The target is a recombinase family protein from Pseudomonadota, possibly a single domain of it. The site spans a strand, a helix and neighbouring loops, and the binder is a 94-residue minibinder. All structures and binding effects here are computed, and none is measured.

Target sequence: MAKIIGYARVSTNDQNLDLQIDALKKDGCTKRNIFLDKVSGTKKDRPGLEACLAILEPGDTLLVSRRFH

Starting binder, the first running best: DEFEEFIFKIVDSLIKKFIKNDKKFKKKMLESFLKYVEKLKELNIKAESEEDLIDLLIIIFAYLFWKISKKLGVEDVDLDDVEEFLEELVKKLQ

Predicted starting complex, target first:
Amino acid sequence: MAKIIGYARVSTNDQNLDLQIDALKKDGCTKRNIFLDKVSGTKKDRPGLEACLAILEPGDTLLVSRRFH
Amino acid sequence: DEFEEFIFKIVDSLIKKFIKNDKKFKKKMLESFLKYVEKLKELNIKAESEEDLIDLLIIIFAYLFWKISKKLGVEDVDLDDVEEFLEELVKKLQ
């Protein structure tokens, strides 16, 4: 069954994180299907992206949230 | 196909930057990359703007290159460096 999966890349600003989550929910993503990565210089991988890509199947929708602003 | 031309340019630039242009490695990298891109084409990818879509593609392509490089035995490719290089490359192509 087709899923709606959300992915967001966030900086350190938690206020923008909440806005991105709310935007994804309004577009039909449940919270359990929202995957996040913090793009700081201290991480060598993207666990949110990896988890997101692992569950995507043909016909699924991948929503991306805009960067903060 | 305009999309495939874009993918080829991206992969070629990444290989030249990070891999020293090994011909055998380039072929395997391109084959693996195109196979994954075909899977992405089966998705409905939505973004609020063209800029957000480009940012997502940069993130995905950097991750794929890093992951395939490790699978092919290239250990010293840094994911953050690949992403930064792609951001600069895309700006130059625009």

Swaps always refer to the binder, and each variant is built on the running best.

L43V and L56S shorten two leucines: binder Leu43, in a loop against target Leu56, and binder Leu56, in helix 3 against target Leu62 and Val64. How does this variant stack up against the running best on predicted binding?

Result: Roughly level, so neither swap is kept. Val43 holds its contact and Ser56 keeps only target Val64. Binder Ile45 now packs against target Leu62, perhaps compensating.

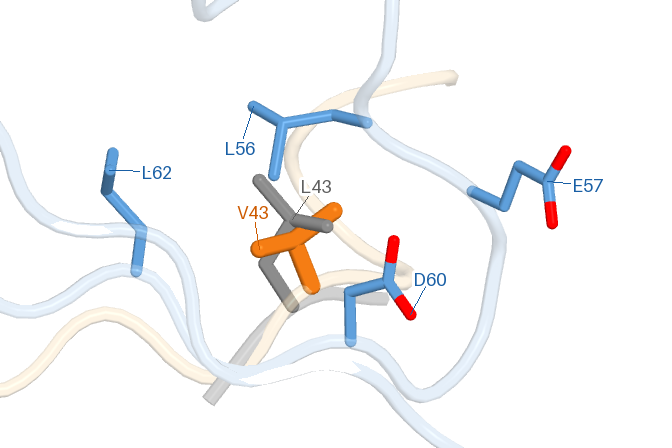
L43V beside target Leu56, Glu57, Asp60 and Leu62, with the old side chain gray, the new one orange and the target's residues blue. Only one of the repeated predictions is pictured each time, with dashes for its possible hydrogen bonds; the description keeps to bonds found in a majority of the models.

Y36R replaces a helix 2 tyrosine that grazes target Leu53, and I59M a helix 3 isoleucine resting on target Arg9. If these were the only differences, would predicted binding remain the same?

Result: Yes, about the same, and both are dropped. Arg36 finds no lasting partner, while flexible Met59 reaches target Tyr7 as well as Arg9. The tyrosine's light touch seems dispensable.

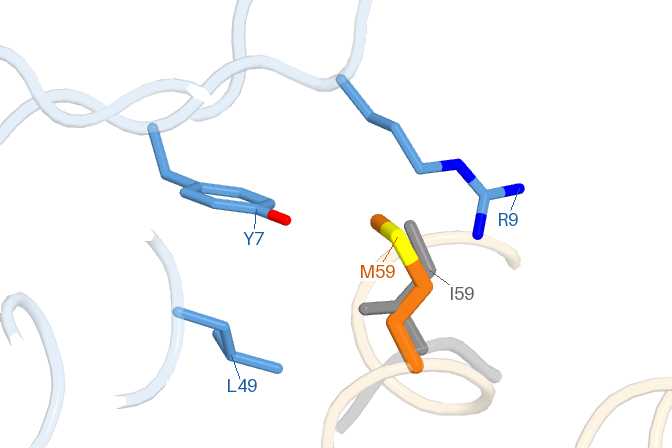
I59M near target Tyr7, Arg9 and Leu49.

E42L changes a helix 2 glutamate that lies against target Pro58 and bonds backbone to backbone with Gly59. D80G removes a helix 4 salt bridge to target Arg46. Should we expect a downgrade?

Result: No, essentially a lateral move in the prediction, and it is set aside. Leu42 keeps both contacts, and Gly80 makes none that persists. The bridge may add little, since binder Glu83 also pairs with that arginine in the starting design.

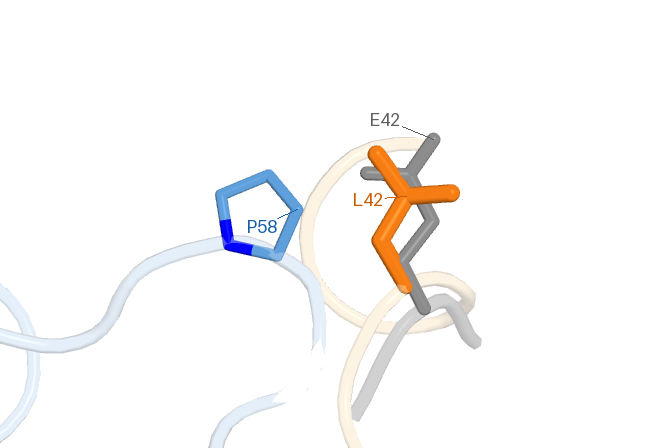
E42L beside target Pro58.

I45V trims a strand residue that brushes target Leu62, and E87Q neutralizes a helix 4 glutamate with no steady partner. Where does the variant stand on predicted binding?

Result: About level, and not kept. Val45 still brushes target Leu62, and Gln87 just reaches target Arg67. Both contacts are probably too light to matter.

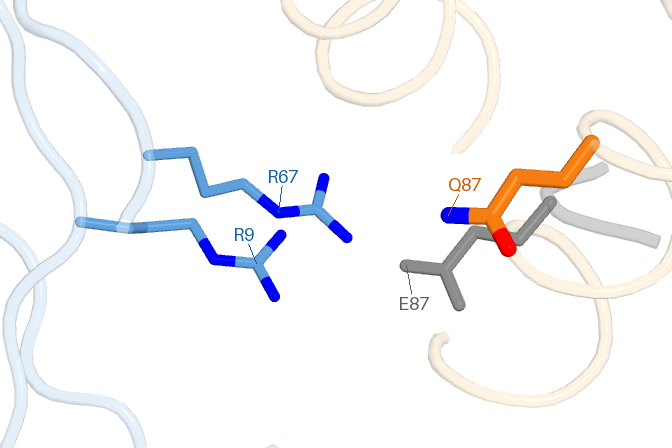
E87Q near target Arg9 and Arg67.

D52P and Y63M both alter helix 3. Asp52 rests on target Arg66, while Tyr63 covers target Arg46, Leu49 and Glu50 and hydrogen-bonds to the last. Would computed binding stay the same?

Result: No, it would decrease, so the variant is discarded. Pro52 touches target Val64, Ser65 and Arg66, and Met63 retains only Leu49 and Glu50. Losing the broad ring or constraining the backbone with proline could each be responsible.

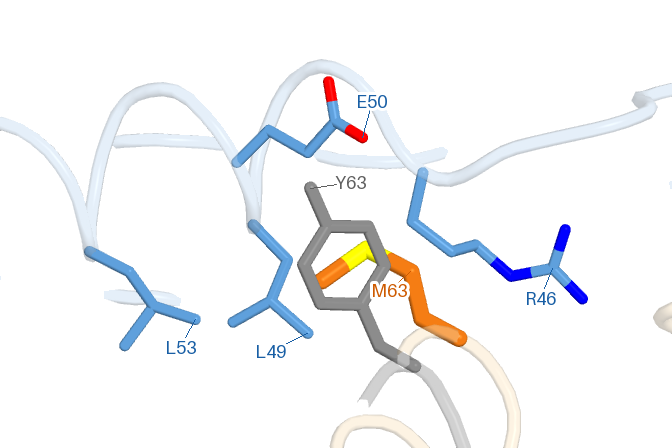
Y63M with target Arg46, Leu49, Glu50 and Leu53.

E42F and E87Y put aromatic rings in place of Glu42, which meets target Pro58 and Gly59, and the unpartnered Glu87. Is this a predicted downgrade?

Result: No, a sideways step, and neither is retained. Phe42 repeats the glutamate's contacts, and Tyr87 only skims target Arg67. Position 42 probably tolerates variety because its hydrogen bond uses the backbone.

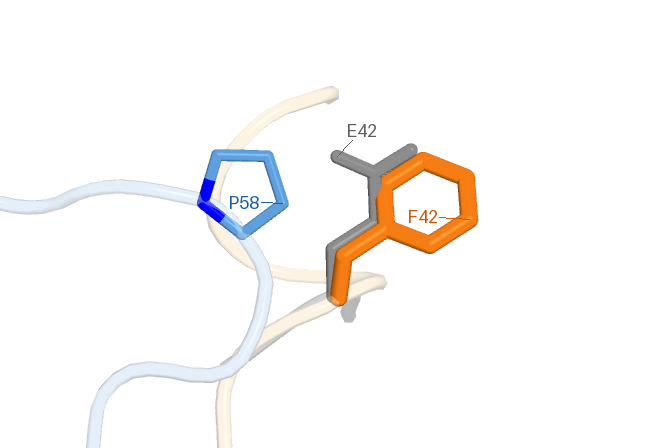
E42F beside target Pro58.

K46M changes a strand lysine that lies on target Thr61 and Leu63 and pairs its backbone with Leu62 and Val64. E48W enlarges a loop residue with no stable contact. How does predicted binding compare?

Result: Roughly level, so the running best stands. Met46 loses target Leu63 but preserves the strand pairing, which likely matters more. Trp48 settles against target Asp27 and Arg66 without evident benefit.

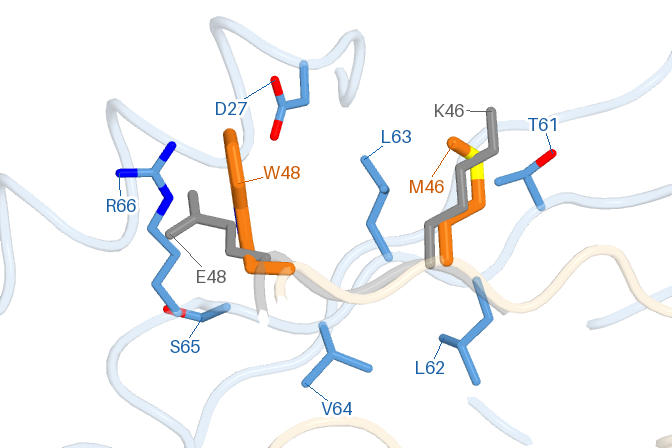
K46M and E48W with target Asp27 and the stretch from Thr61 to Arg66.

E48R reverses the charge of that free glutamate, and L56M replaces the leucine on target Leu62 and Val64. Would modelled binding remain the same?

Result: Yes, essentially, and both are left behind. Arg48 forms a salt bridge with target Asp27, Met56 trades target Leu62 for Tyr7, and binder Ile45 covers Leu62. Water may compete with the new bridge, limiting its worth.

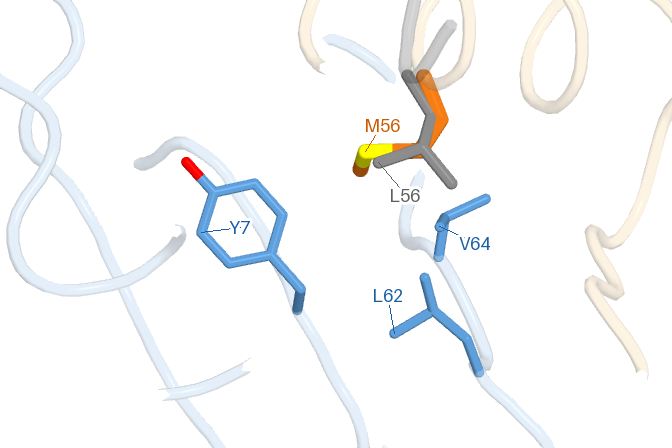
L56M among target Tyr7, Leu62 and Val64.

D80N turns the aspartate bridging to target Arg46 into an amide, and E87K reverses the charge of the unpartnered Glu87. Should this count as a downgrade in predicted binding?

Result: No, an upgrade, and both swaps enter the running best. Asn80 hydrogen-bonds to target Arg46 and the backbone of Lys43. Lys87 has no steady contact, and binder Tyr63 loses its bond to target Glu50. Unlike aspartate, asparagine can donate hydrogen bonds, which may suit this loop, though the two swaps' contributions are not separated.

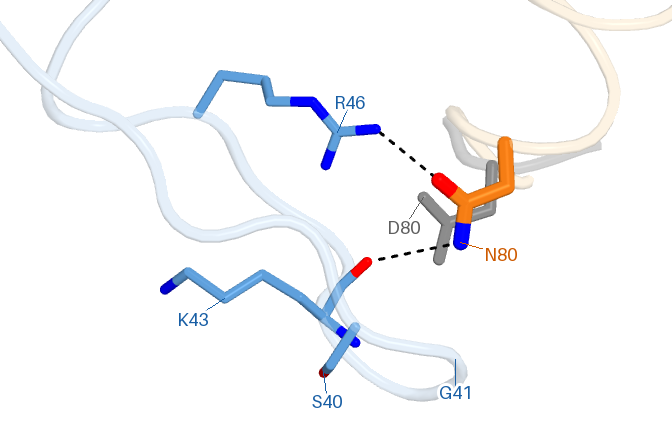
D80N with target Ser40, Gly41, Lys43 and Arg46.

D52Y puts a ring where Asp52 meets target Arg66. L79E charges a helix 4 leucine lying across target Asp45 and Arg46. How does the variant stack up in the prediction?

Result: Far behind, and it is rejected. Tyr52 stays on target Arg66. Glu79 gains a salt bridge to target Arg46 but leaves Asp45, and binder Asn80 loses its bond to target Lys43. A carboxylate near Asp45 may unsettle the loop, although the tyrosine could share the blame.

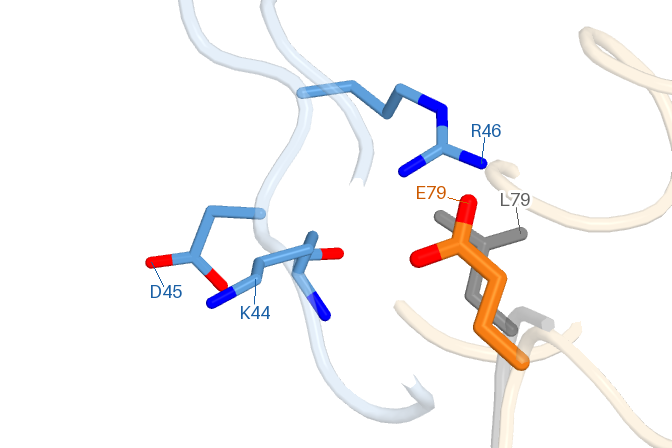
L79E beside target Lys44, Asp45 and Arg46.

N44S shortens a strand asparagine that hydrogen-bonds to target Gly59's backbone, rests on Thr61 and pairs with Asp60 and Leu62. A47I enlarges a loop alanine grazing target Val64. Would predicted binding hold steady?

Result: No, it would fall, and neither is kept. Ile47 packs against target Val64. Ser44 preserves the pairing and the Thr61 contact but loses the Gly59 bond, a plausible cause, as serine may be too short to reach.

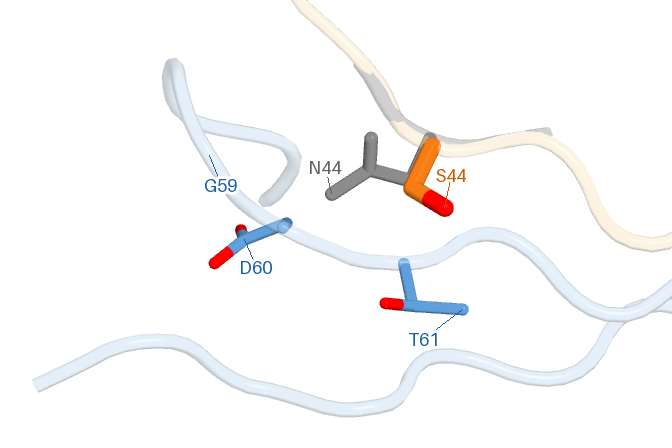
N44S with target Gly59, Asp60 and Thr61.

I59V trims the isoleucine, which now touches target Arg9 and Phe68. K70R changes a helix 3 lysine with no lasting contact. Is a downgrade expected?

Result: No, a predicted upgrade, and both are carried forward. Val59 keeps only target Phe68, and Arg70 stays unpartnered. Elsewhere, binder Asp78 forms a salt bridge with target Lys44, Asn80 bonds to target Ser40's backbone, and binder Lys46 leaves target Leu63. Closer seating against the Ser40 loop may explain the gain, but neither swap's own contacts do.

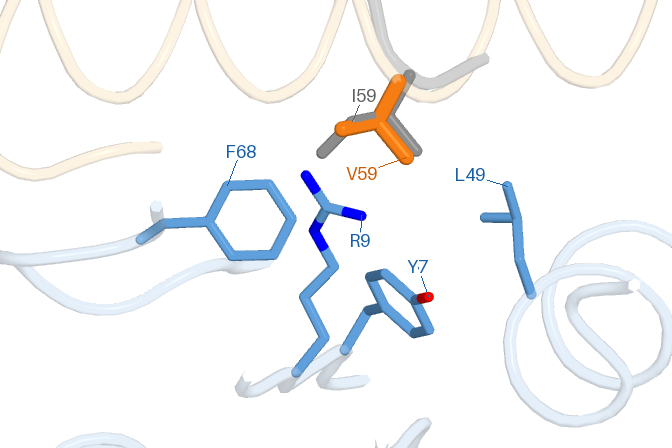
I59V near target Tyr7, Arg9, Leu49 and Phe68.

N44Y replaces the strand asparagine bonded to target Gly59, and V59M lengthens the valine on target Phe68. Where does predicted binding land against the running best?

Result: Far behind it, so both are dropped. Tyr44 keeps the strand pairing but merely leans on target Gly59 and Thr61. Met59 shifts to target Tyr7 and Arg9, and binder Asn80 loses target Ser40. Methionine was tolerated at 59 earlier, so the tyrosine is the likelier cause.

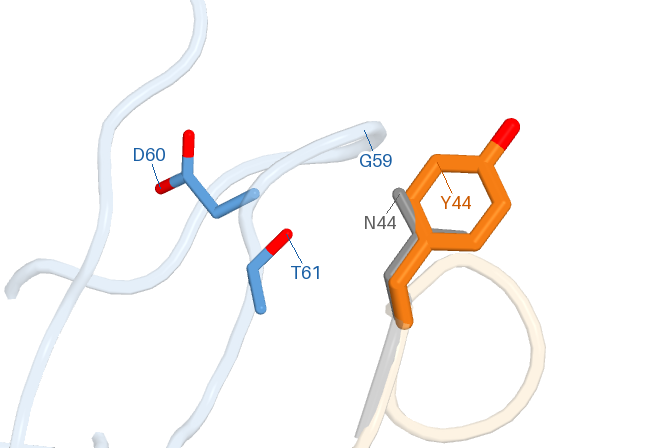
N44Y with target Gly59, Asp60 and Thr61.

K46L alters the strand lysine on target Thr61, and L56F enlarges the leucine among target Leu62, Val64 and Phe68. With only these differences, would computed binding be unchanged?

Result: No, it would decrease, and the variant is not kept. Leu46 maintains the pairing and adds target Leu63. Phe56 gains target Tyr7 and Leu49 but leaves Phe68, while binder Asn80 again loses target Ser40. Serine and methionine were tolerated at 56, so a rigid ring may be too bulky, though Leu46 could contribute.

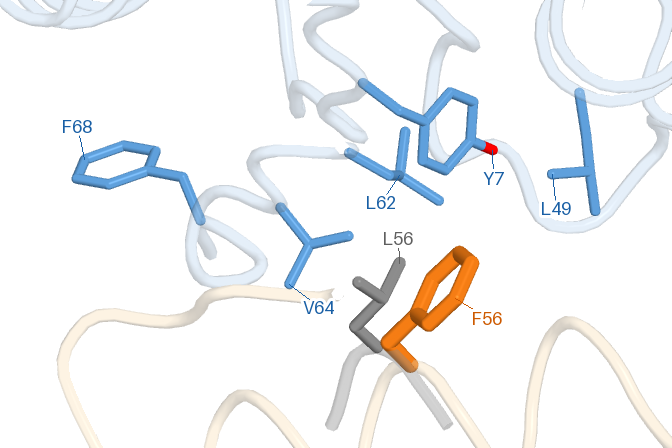
L56F among target Tyr7, Leu49, Leu62, Val64 and Phe68.

L43V shortens the leucine on target Leu56. N80D restores aspartate where asparagine bonds to target Arg46 and the backbones of Ser40, Gly41 and Lys43. Would the prediction mark this as a downgrade?

Result: Yes, a downgrade, and it is set aside. Val43 keeps its contact, while Asp80 exchanges the whole network for a salt bridge to target Arg46. Since L43V appeared earlier in a level variant, the lost amide probably accounts for the drop.

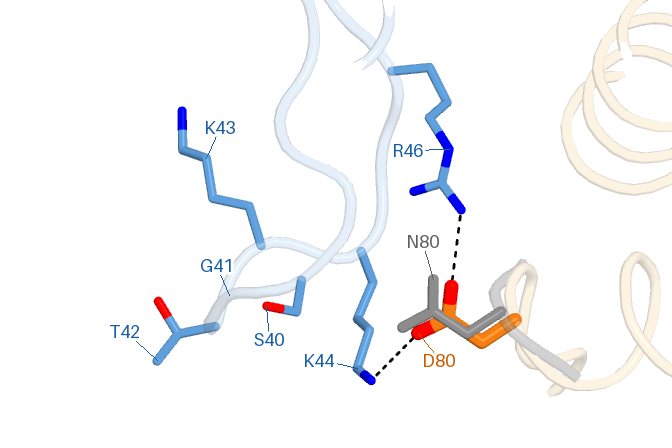
N80D beside the target loop from Ser40 to Lys44, and Arg46.

N44Y, replacing the asparagine bonded to target Gly59, comes with W66N, which shrinks a helix 3 tryptophan lying on target Asp45. How does this variant fare on predicted binding?

Result: Far behind, and it is discarded. No reliable bound arrangement emerges, so new contacts cannot be described. Disturbing both the strand and the helix contact may be too much, but the effect of W66N alone is unknown.

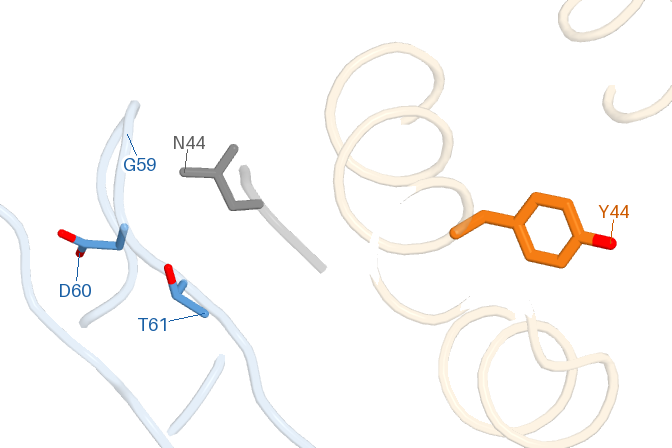
N44Y with target Gly59, Asp60 and Thr61, the variant laid onto the earlier design's pose.

The overall best carries I59V, K70R, D80N and E87K. It is predicted to bind far better than the start, with a confidently modelled interface.

Final binder: DEFEEFIFKIVDSLIKKFIKNDKKFKKKMLESFLKYVEKLKELNIKAESEEDLIDLLIVIFAYLFWKISRKLGVEDVDLNDVEEFLKELVKKLQ

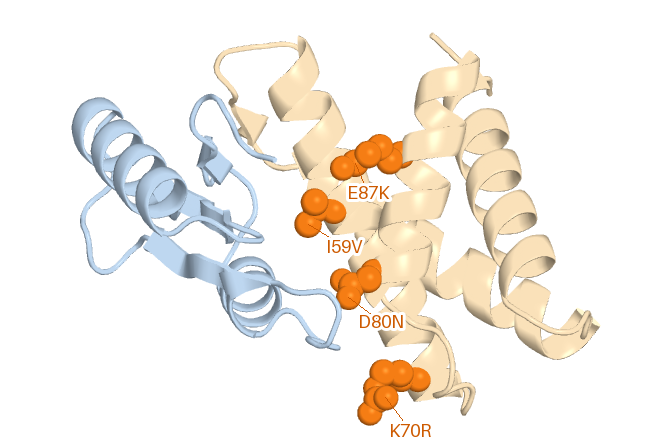
The whole final complex, with the target pale blue, the binder pale orange and the side chains that differ from the start as orange spheres.

The predictions favor a binder strand paired with target Asp60, Leu62 and Val64, with asparagine at binder position 44 to reach target Gly59. They also favor asparagine at 80, bonding to the target's Ser40 to Lys43 backbone and Arg46. Nearby, binder Asp78 pairs with target Lys44, and Glu83 with target Arg9 and Arg46.

Between these anchors, the favored binder has modest aliphatic side chains at 56 and 59, Tyr63 against the target helix, and Trp66 and Leu79 on target Asp45. Asp52 is best retained beside target Arg66, although all these preferences come from paired swaps. Binder positions 42 and 48 appear permissive. The predictions argue against serine or tyrosine at 44, a ring at 56 and acids at 79 or 80, and they give no reliable reward for simply adding bulk or salt bridges.